# Swapping residues in a nanobody against a DUF306 domain-containing protein

The target, from a DUF306 domain-containing protein of Corynebacterium halotolerans: MAVGAAAGALLLCGCDSPPGEDAPDPEGTWGSREPGHPELTLEADGRAHGTDGCNQFTGSWYLADTEITFVDMTSTLMACENVDDWFADAATATIDDDTMHCFDAAGREIGTLPRQG

The starting binder, a 123-residue nanobody: QVQLVESGGGLVQAGGSLRLSCAASGSIFSISRPGWYRQAPGKERELVAAIAASGMISYADSVKGRFTISRDNAKNTVYLQMNSLKPEDTAVYYCNFRLRLGGYGYKDYETYWGKGTPVTVSS

Modelled complex:
């Protein structure tokens, strides 16, 4: 009587993927070392730090499923001419191979960061 | 269109506190970068505090530990709590909203300013 539930009622979405096959690898350094460009370092212990191209920031990160969330971020307050400091608005990110796609709090993609070697 | 309405300024004794508010009209507040600037007579306008849409917070060194910026997206409002006020904090305080309109990296931001709220700190 519950047998059909065990087999067919594993009502898991048929889209389950083994975590190990496509698990993101967020640790490391992303972006560019060139002045005026964002550079982000994600540490294994959950610390985040870097620059948005103008200001230095520190904070934390965590991964849930395939989504990286940035939390408790603070930065310096410098004025920089001709710098697009878009990373300051990044709330979440996802990783596609060697590219981090960054999103604002409304879910709009606002930029990308390449993985540094 | 975004319209900004500041409130909360006034005259206060040194050591006192004020809370500034800046309410925005329109639906774009949640993706904006609210900030507070101030300008004393004869001086350049300076950025005092900012809070990005992500929640990332920044303060000028001169106000760290005394001022606190916060935002309430449900009320489309940014606040500046100013404690331990000093005479050198006397200025007109302006709220500012910076809004990124496009996608990637090189698009200009639209900037919106309030009309300012004066703060006078007497010794």
């Amino acid at each position: 009587m519950a047998v059909g539930a065990a087999a067919g009622a594993l009502l898991l979405c048929g889209c389950d993927s083994p975590p190990g096959e496509d698990a993101p690898d967020p640790e490391g350094t992303w972006g560019s070392r060139e002045p005026g460009h964002p550079e982000l370092t994600l540490e294994a212990d959950g610390r985040a730090h870097g620059t948005d191209g103008c200001n230095q920031f520190t904070g934390s990160w965590y991964l849930a499923d395939t989504e990286i969330t940035f939390v408790d971020m603070t930065s310096t307050l410098m004025a920089c001419e001709n710098v697009d400091d878009w990373f300051a608005d990044a709330a979440t990110a996802t990783i596609d191979d060697d590219t981090m796609h960054c999103f604002d709090a409304a879910g709009r993609e606002i930029g990308t960061l390449p993985r540094q070697g | 269109q975004v319209q900004l309405v500041e409130s909360g300024g006034g005259l206060v004794q040194a050591g006192g506190s004020l809370r500034l508010s800046c309410a925005a009209s329109g639906s774009i507040f949640s993706i904006s970068r609210p900030g507070w600037y101030r300008q004393a007579p004869g001086k350049e306008r300076e950025l005092v505090a900012a809070i990005a849409a992500s929640g990332m917070i920044s303060y000028a060194d001169s106000v760290k530990g005394r001022f606190t910026i916060s935002r309430d997206n449900a009320k489309n409002t940014v606040y500046l709590q100013m404690n331990s006020l000093k005479p050198e904090d006397t200025a007109v305080y302006y709220c500012n909203f910076r809004l990124r309109l496009g996608g990637y990296g090189y698009k200009d931001y639209e900037t919106y300013w309030g009309k300012g709220t004066p703060v006078t700190v007497s010794s």

Residues are numbered sequentially along each chain, not by an antibody scheme. However plausible, all structures and binding effects here were computed, not measured.

The site on the target combined an uncharged stretch, M73 to L77, with an acidic patch formed by D84, D85 and D89. The binder's CDR2 loop lay along the former, while arginines from CDR1 and CDR3 reached the latter.

## R98F

Binder R98, in CDR3, formed a salt bridge with target D85. In simulations of the complex, the R98F variant was predicted to bind less favorably than the starting sequence, which remained the working design.

F98 found no lasting contact. An aromatic ring cannot pair charges with aspartate, so the lost bridge probably explained the drop.

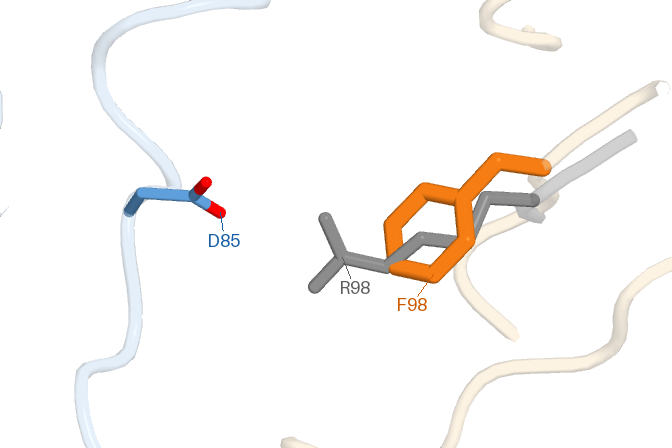
R98F beside target D85, with the old side chain gray, the new one orange and the target blue. Only one of the repeated predictions is pictured each time, with dashes for its possible hydrogen bonds; a bond that most other predictions lack is treated as absent in the text.

## I57S and Y59K

In CDR2, binder I57 made backbone-to-backbone hydrogen bonds with target M73 and S75, and Y59 grazed target L77. Checked in silico, I57S with Y59K looked like an upgrade and became the working design.

S57 and K59 kept those contacts, while binder A52 now met target A88, and A53 gained packing and a backbone hydrogen bond with target D89. The loop may have settled more closely, though this variant could not separate the two swaps.

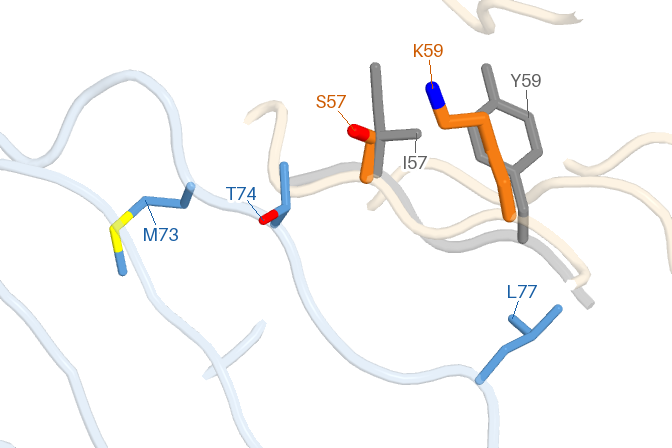
I57S and Y59K with target M73, T74 and L77.

## R100L and G105V

Binder R100 formed salt bridges with target D84 and D85 and rested against W86; binder G105 brushed D84. Once R100L and G105V were introduced, the nanobody was predicted to be a far weaker binder, and neither was kept.

L100 only grazed target D89, V105 had no steady partner, and binder K107 lost its hydrogen bond to target N82. Removing a positive charge from the acidic patch was a likely cause, but valine may also have restricted the loop.

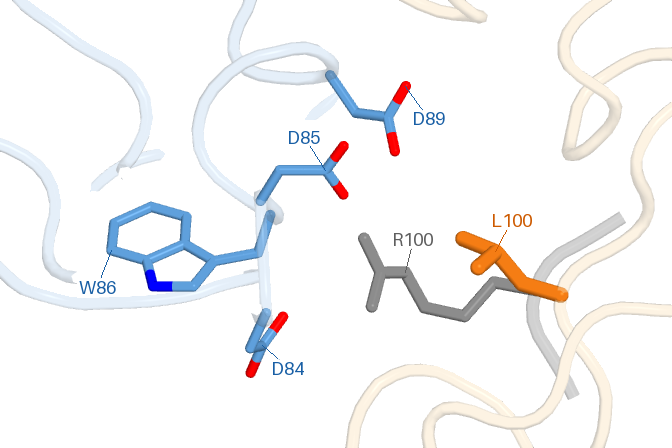
R100L with target D84, D85, W86 and D89.

## R33H and K107Q

Binder R33, in CDR1, formed salt bridges with target D85 and D89 and hydrogen-bonded to the D85 backbone. Binder K107 bonded to the backbone of target N82 and lay along N82 to D84. Together, R33H and K107Q were expected to weaken binding greatly, and were dropped.

The variant could not be placed reliably on the target. Both swaps removed positive charge near aspartates, a plausible but shared explanation.

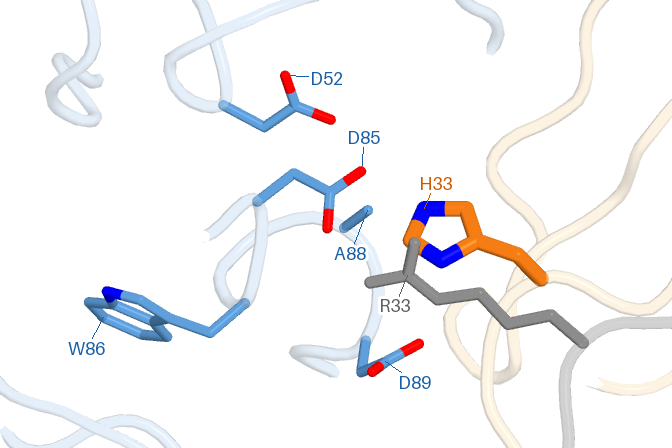
R33H with target D52, D85, W86, A88 and D89.

## S54D

Binder S54 hydrogen-bonded to the backbone of target A88 and sat against D89, A90 and A91. Introducing S54D sharply lowered the predicted affinity, so the working design stood.

No trustworthy binding geometry emerged. Aspartate would have brought a negative charge beside target D89, so repulsion probably contributed.

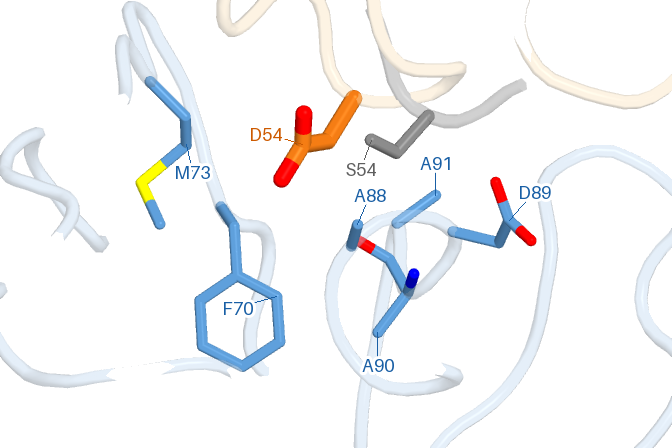
S54D laid onto the earlier design's pose, near target residues including A88, D89, A90 and A91.

## R33L, S57F and Y109A

Binder R33 paired with target D85 and D89, S57 bonded to the target backbone at M73 and S75, and Y109 hydrogen-bonded to target D85. With R33L, S57F and Y109A, affinity was estimated to be far lower than that of the working design, and all three were discarded.

The modelled complex was too uncertain to read contacts from. Losing R33's charge may have mattered, but so might the bulky phenylalanine or the missing tyrosine.

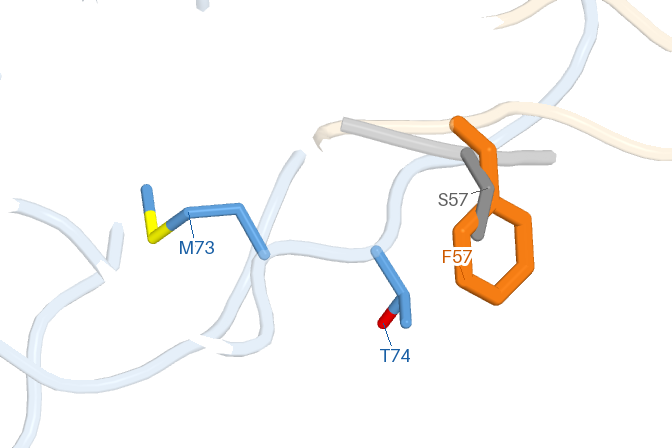
S57F with target M73 and T74.

## P34M

Binder P34 had no stable contact with the target. In simulations, the P34M variant was predicted to bind about as favorably as the working design and was not adopted.

M34 also stayed off the target. Binder A52 and A53 lost their contacts and R100 came near target R108, so some contacts could evidently shift with little net effect.

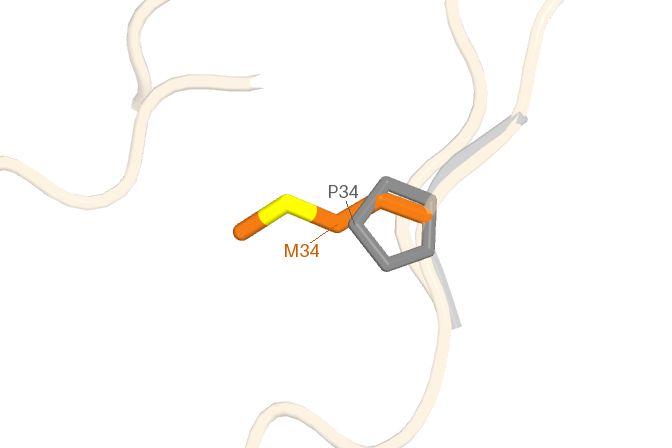
P34M, with no target residue close enough to draw.

## S54A

Binder S54 still had its hydrogen bond to target A88 and its packing against D89 to A91. Checked in silico, S54A looked like a downgrade and was set aside.

A54 touched only target A91, and binder A53 no longer packed against D89. Alanine lacks serine's hydroxyl, and in this setting apparently nothing made up for the lost contacts.

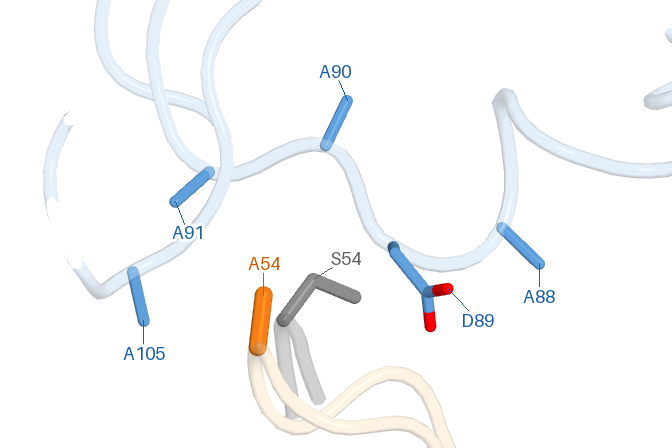
S54A with target A88 to A91 and A105.

## A52K, S54A and G103D

Binder A52 rested against target A88, S54 bonded to that residue's backbone, and G103 had no steady partner. Once A52K, S54A and G103D were introduced, the nanobody was predicted to bind more tightly, and this became the working design.

K52 still met target A88, A54 touched A91, and D103 made no lasting contact. Binder Y104 gained packing against target W86, while Y109 lost its bond to D85. Since S54A alone had hurt, its companions presumably offset or changed its effect. Lysine may have suited the acidic surroundings, although it formed no salt bridge.

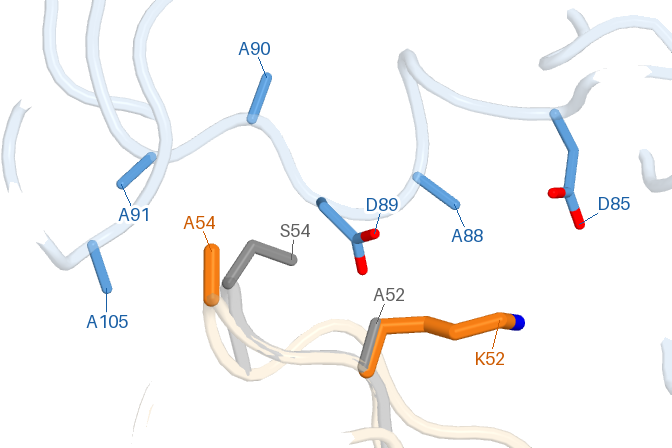
S54A and A52K with target D85, A88 to A91 and A105.

## Y106F

Binder Y106 only skimmed target D84. Y106F was expected to leave binding much as it was, and was not carried forward.

F106 made the same glancing contact, suggesting that the tyrosine hydroxyl contributed little.

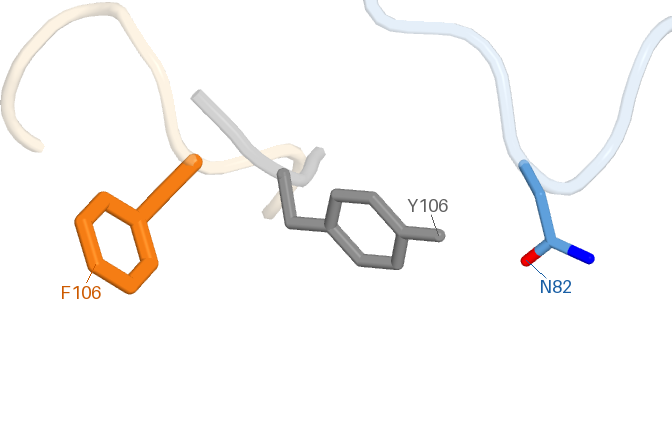
Y106F with target N82.

## I31R

Binder I31, in CDR1, lightly touched target A106. Introducing I31R raised the predicted affinity, and the swap joined the working design.

R31 lay close to target R108, a like charge, so the contacts did not explain the gain. Longer-range attraction to this acidic target was one possibility.

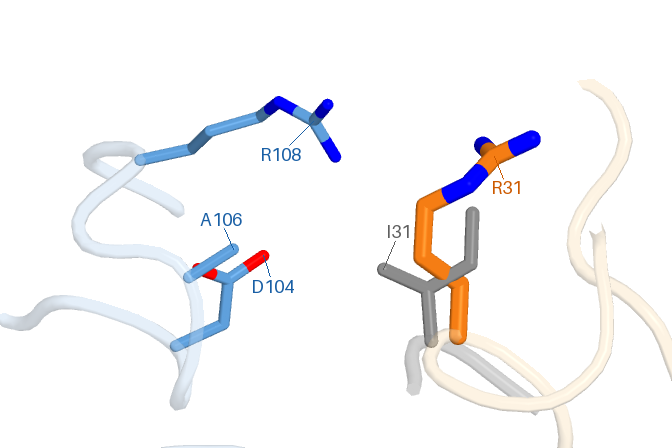
I31R with target D104, A106 and R108.

## A53R, G55W and K59T

Binder A53 packed against target D89 and bonded to it through the backbone, while G55 and K59 grazed target M73 and L77, respectively. With A53R, G55W and K59T, affinity was estimated to be much lower than that of the working design, which stayed unchanged.

No dependable pose was found. Two large side chains may have crowded a close-fitting turn, though no swap was tested alone.

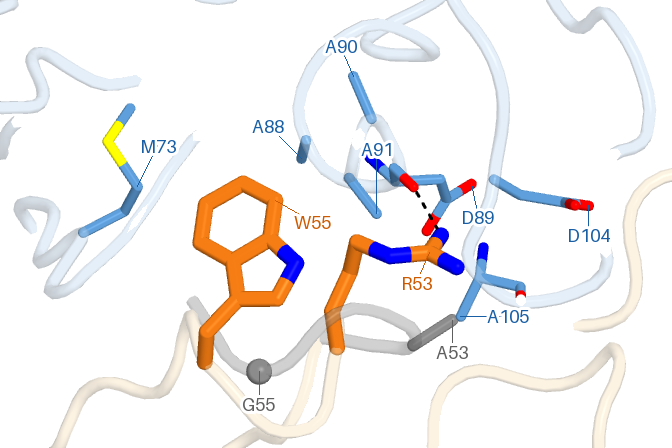
A53R and G55W with target residues including M73 and A88 to A91.

## R33N

Binder R33 held target D85 and D89 through salt bridges and also bonded to the D85 backbone. In simulations, the R33N variant was predicted to bind far less favorably than the working design and was rejected.

N33 scarcely reached D89, and binder A53 lost its hold there too. Near target R108, binder Y104 gained packing and R31 was no longer close. This single swap isolated position 33, where short, neutral asparagine apparently could not replace arginine's reach and charge.

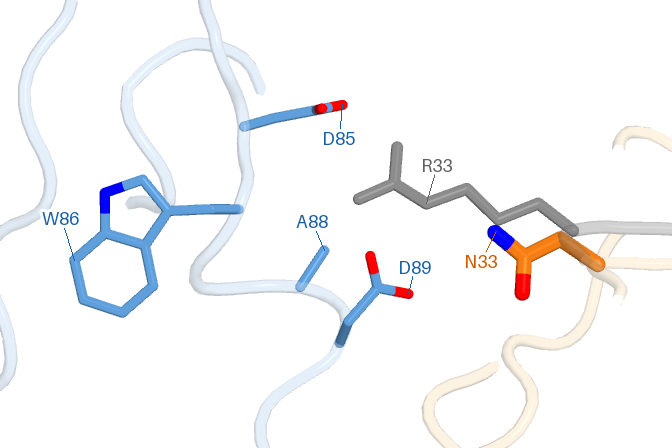
R33N with target D85, W86, A88 and D89.

## Y106F and D108E

Binder Y106 brushed target D84, and binder D108 had no regular contact. Checked in silico, Y106F with D108E looked like a wash, and neither was kept.

F106 and E108 behaved like their predecessors, as might be expected of conservative swaps at the margin. Binder K107 gained a hydrogen bond to the backbone of target N82 without evident benefit.

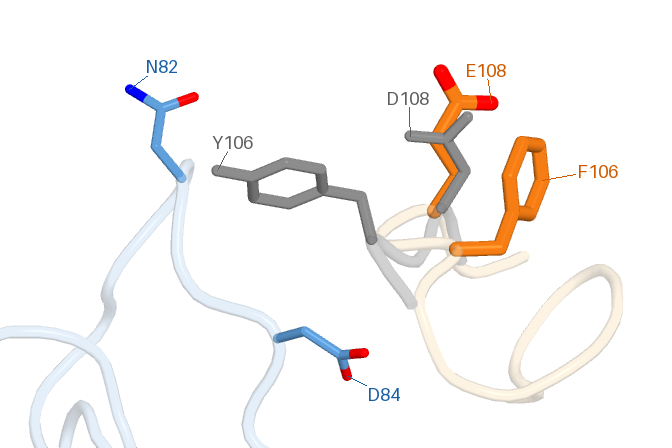
Y106F and D108E with target N82 and D84.

## S57I and Y106F

Binder S57 paired its backbone with target M73 and S75, and Y106 skimmed target D84. Once S57I and Y106F were introduced, the nanobody was predicted to be a weaker binder, so both were dropped.

Those contacts persisted, binder S58 gained hydrogen bonds to target S75, and K107 met target N82, none of which explained the loss. Because Y106F had been neutral, the return to isoleucine was the likely cause.

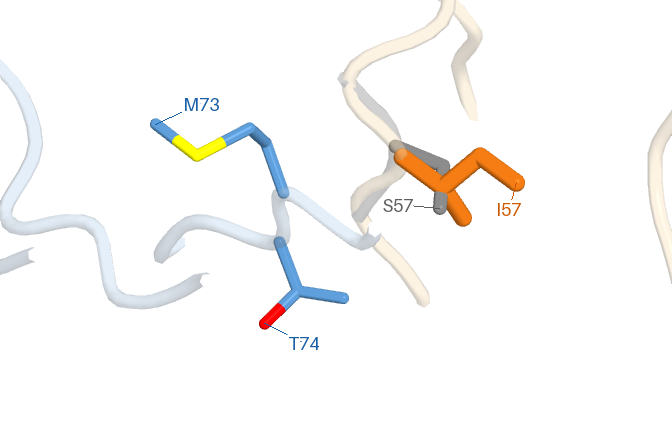
S57I with target M73 and T74.

## A54S and S57I

Binder A54 sat against target D89 and A91, and S57 bonded to the target backbone at M73 and S75. A54S and S57I, both restoring starting residues, were expected to weaken binding greatly and were not kept.

S54 regained its bond to target A88 and touched D89 and A90, while I57 kept the backbone pairing, so the contacts gave no clear reason. The larger loss than in the previous variant hinted that serine's earlier advantage at 54 depended on its neighbors.

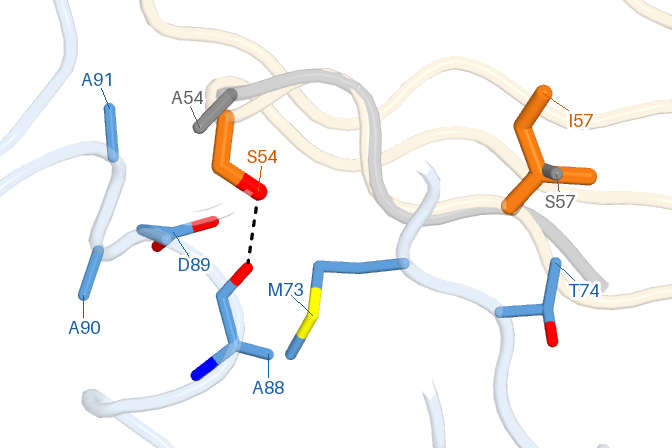
A54S and S57I with target M73, T74 and A88 to A91.

## The final design and what the predictions favored

The best design carried I31R, A52K, S54A, I57S, Y59K and G103D: QVQLVESGGGLVQAGGSLRLSCAASGSIFSRSRPGWYRQAPGKERELVAAIKAAGMSSKADSVKGRFTISRDNAKNTVYLQMNSLKPEDTAVYYCNFRLRLGDYGYKDYETYWGKGTPVTVSS

It was predicted to bind far better than the start, with moderate confidence in the modelled interface.

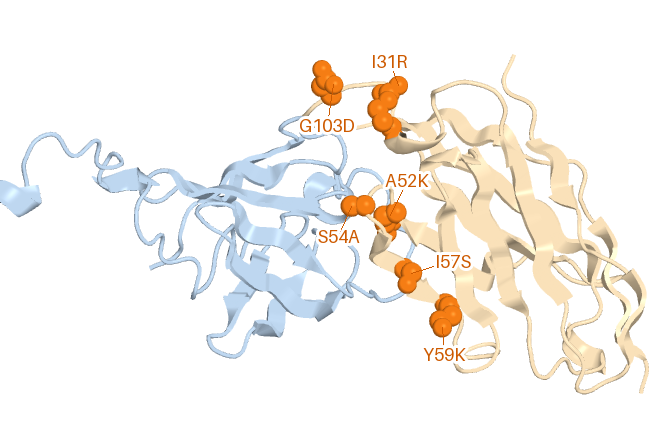
The final complex, with the target pale blue, the binder pale orange and side chains that differ from the start as orange spheres.

The predictions favored long, positive side chains facing target D84, D85 and D89. The clearest case was binder R33, followed by R98 in the starting design; R100 and K107 were replaced only alongside other residues. Arginine was also favored at binder position 31, for unclear reasons.

Along target M73 to L77, the favored binder had serine at 57 pairing backbones, with packing from L47, M56 and S58, which were never varied. Beside target A88 to A91, it kept small residues at 53 and 54, where the choice between alanine and serine at 54 seemed to depend on context.

The predictions argued against removing positive charges from the residues facing the acidic patch, against aspartate at binder position 54 and, less certainly, against bulky side chains at 53, 55 and 57.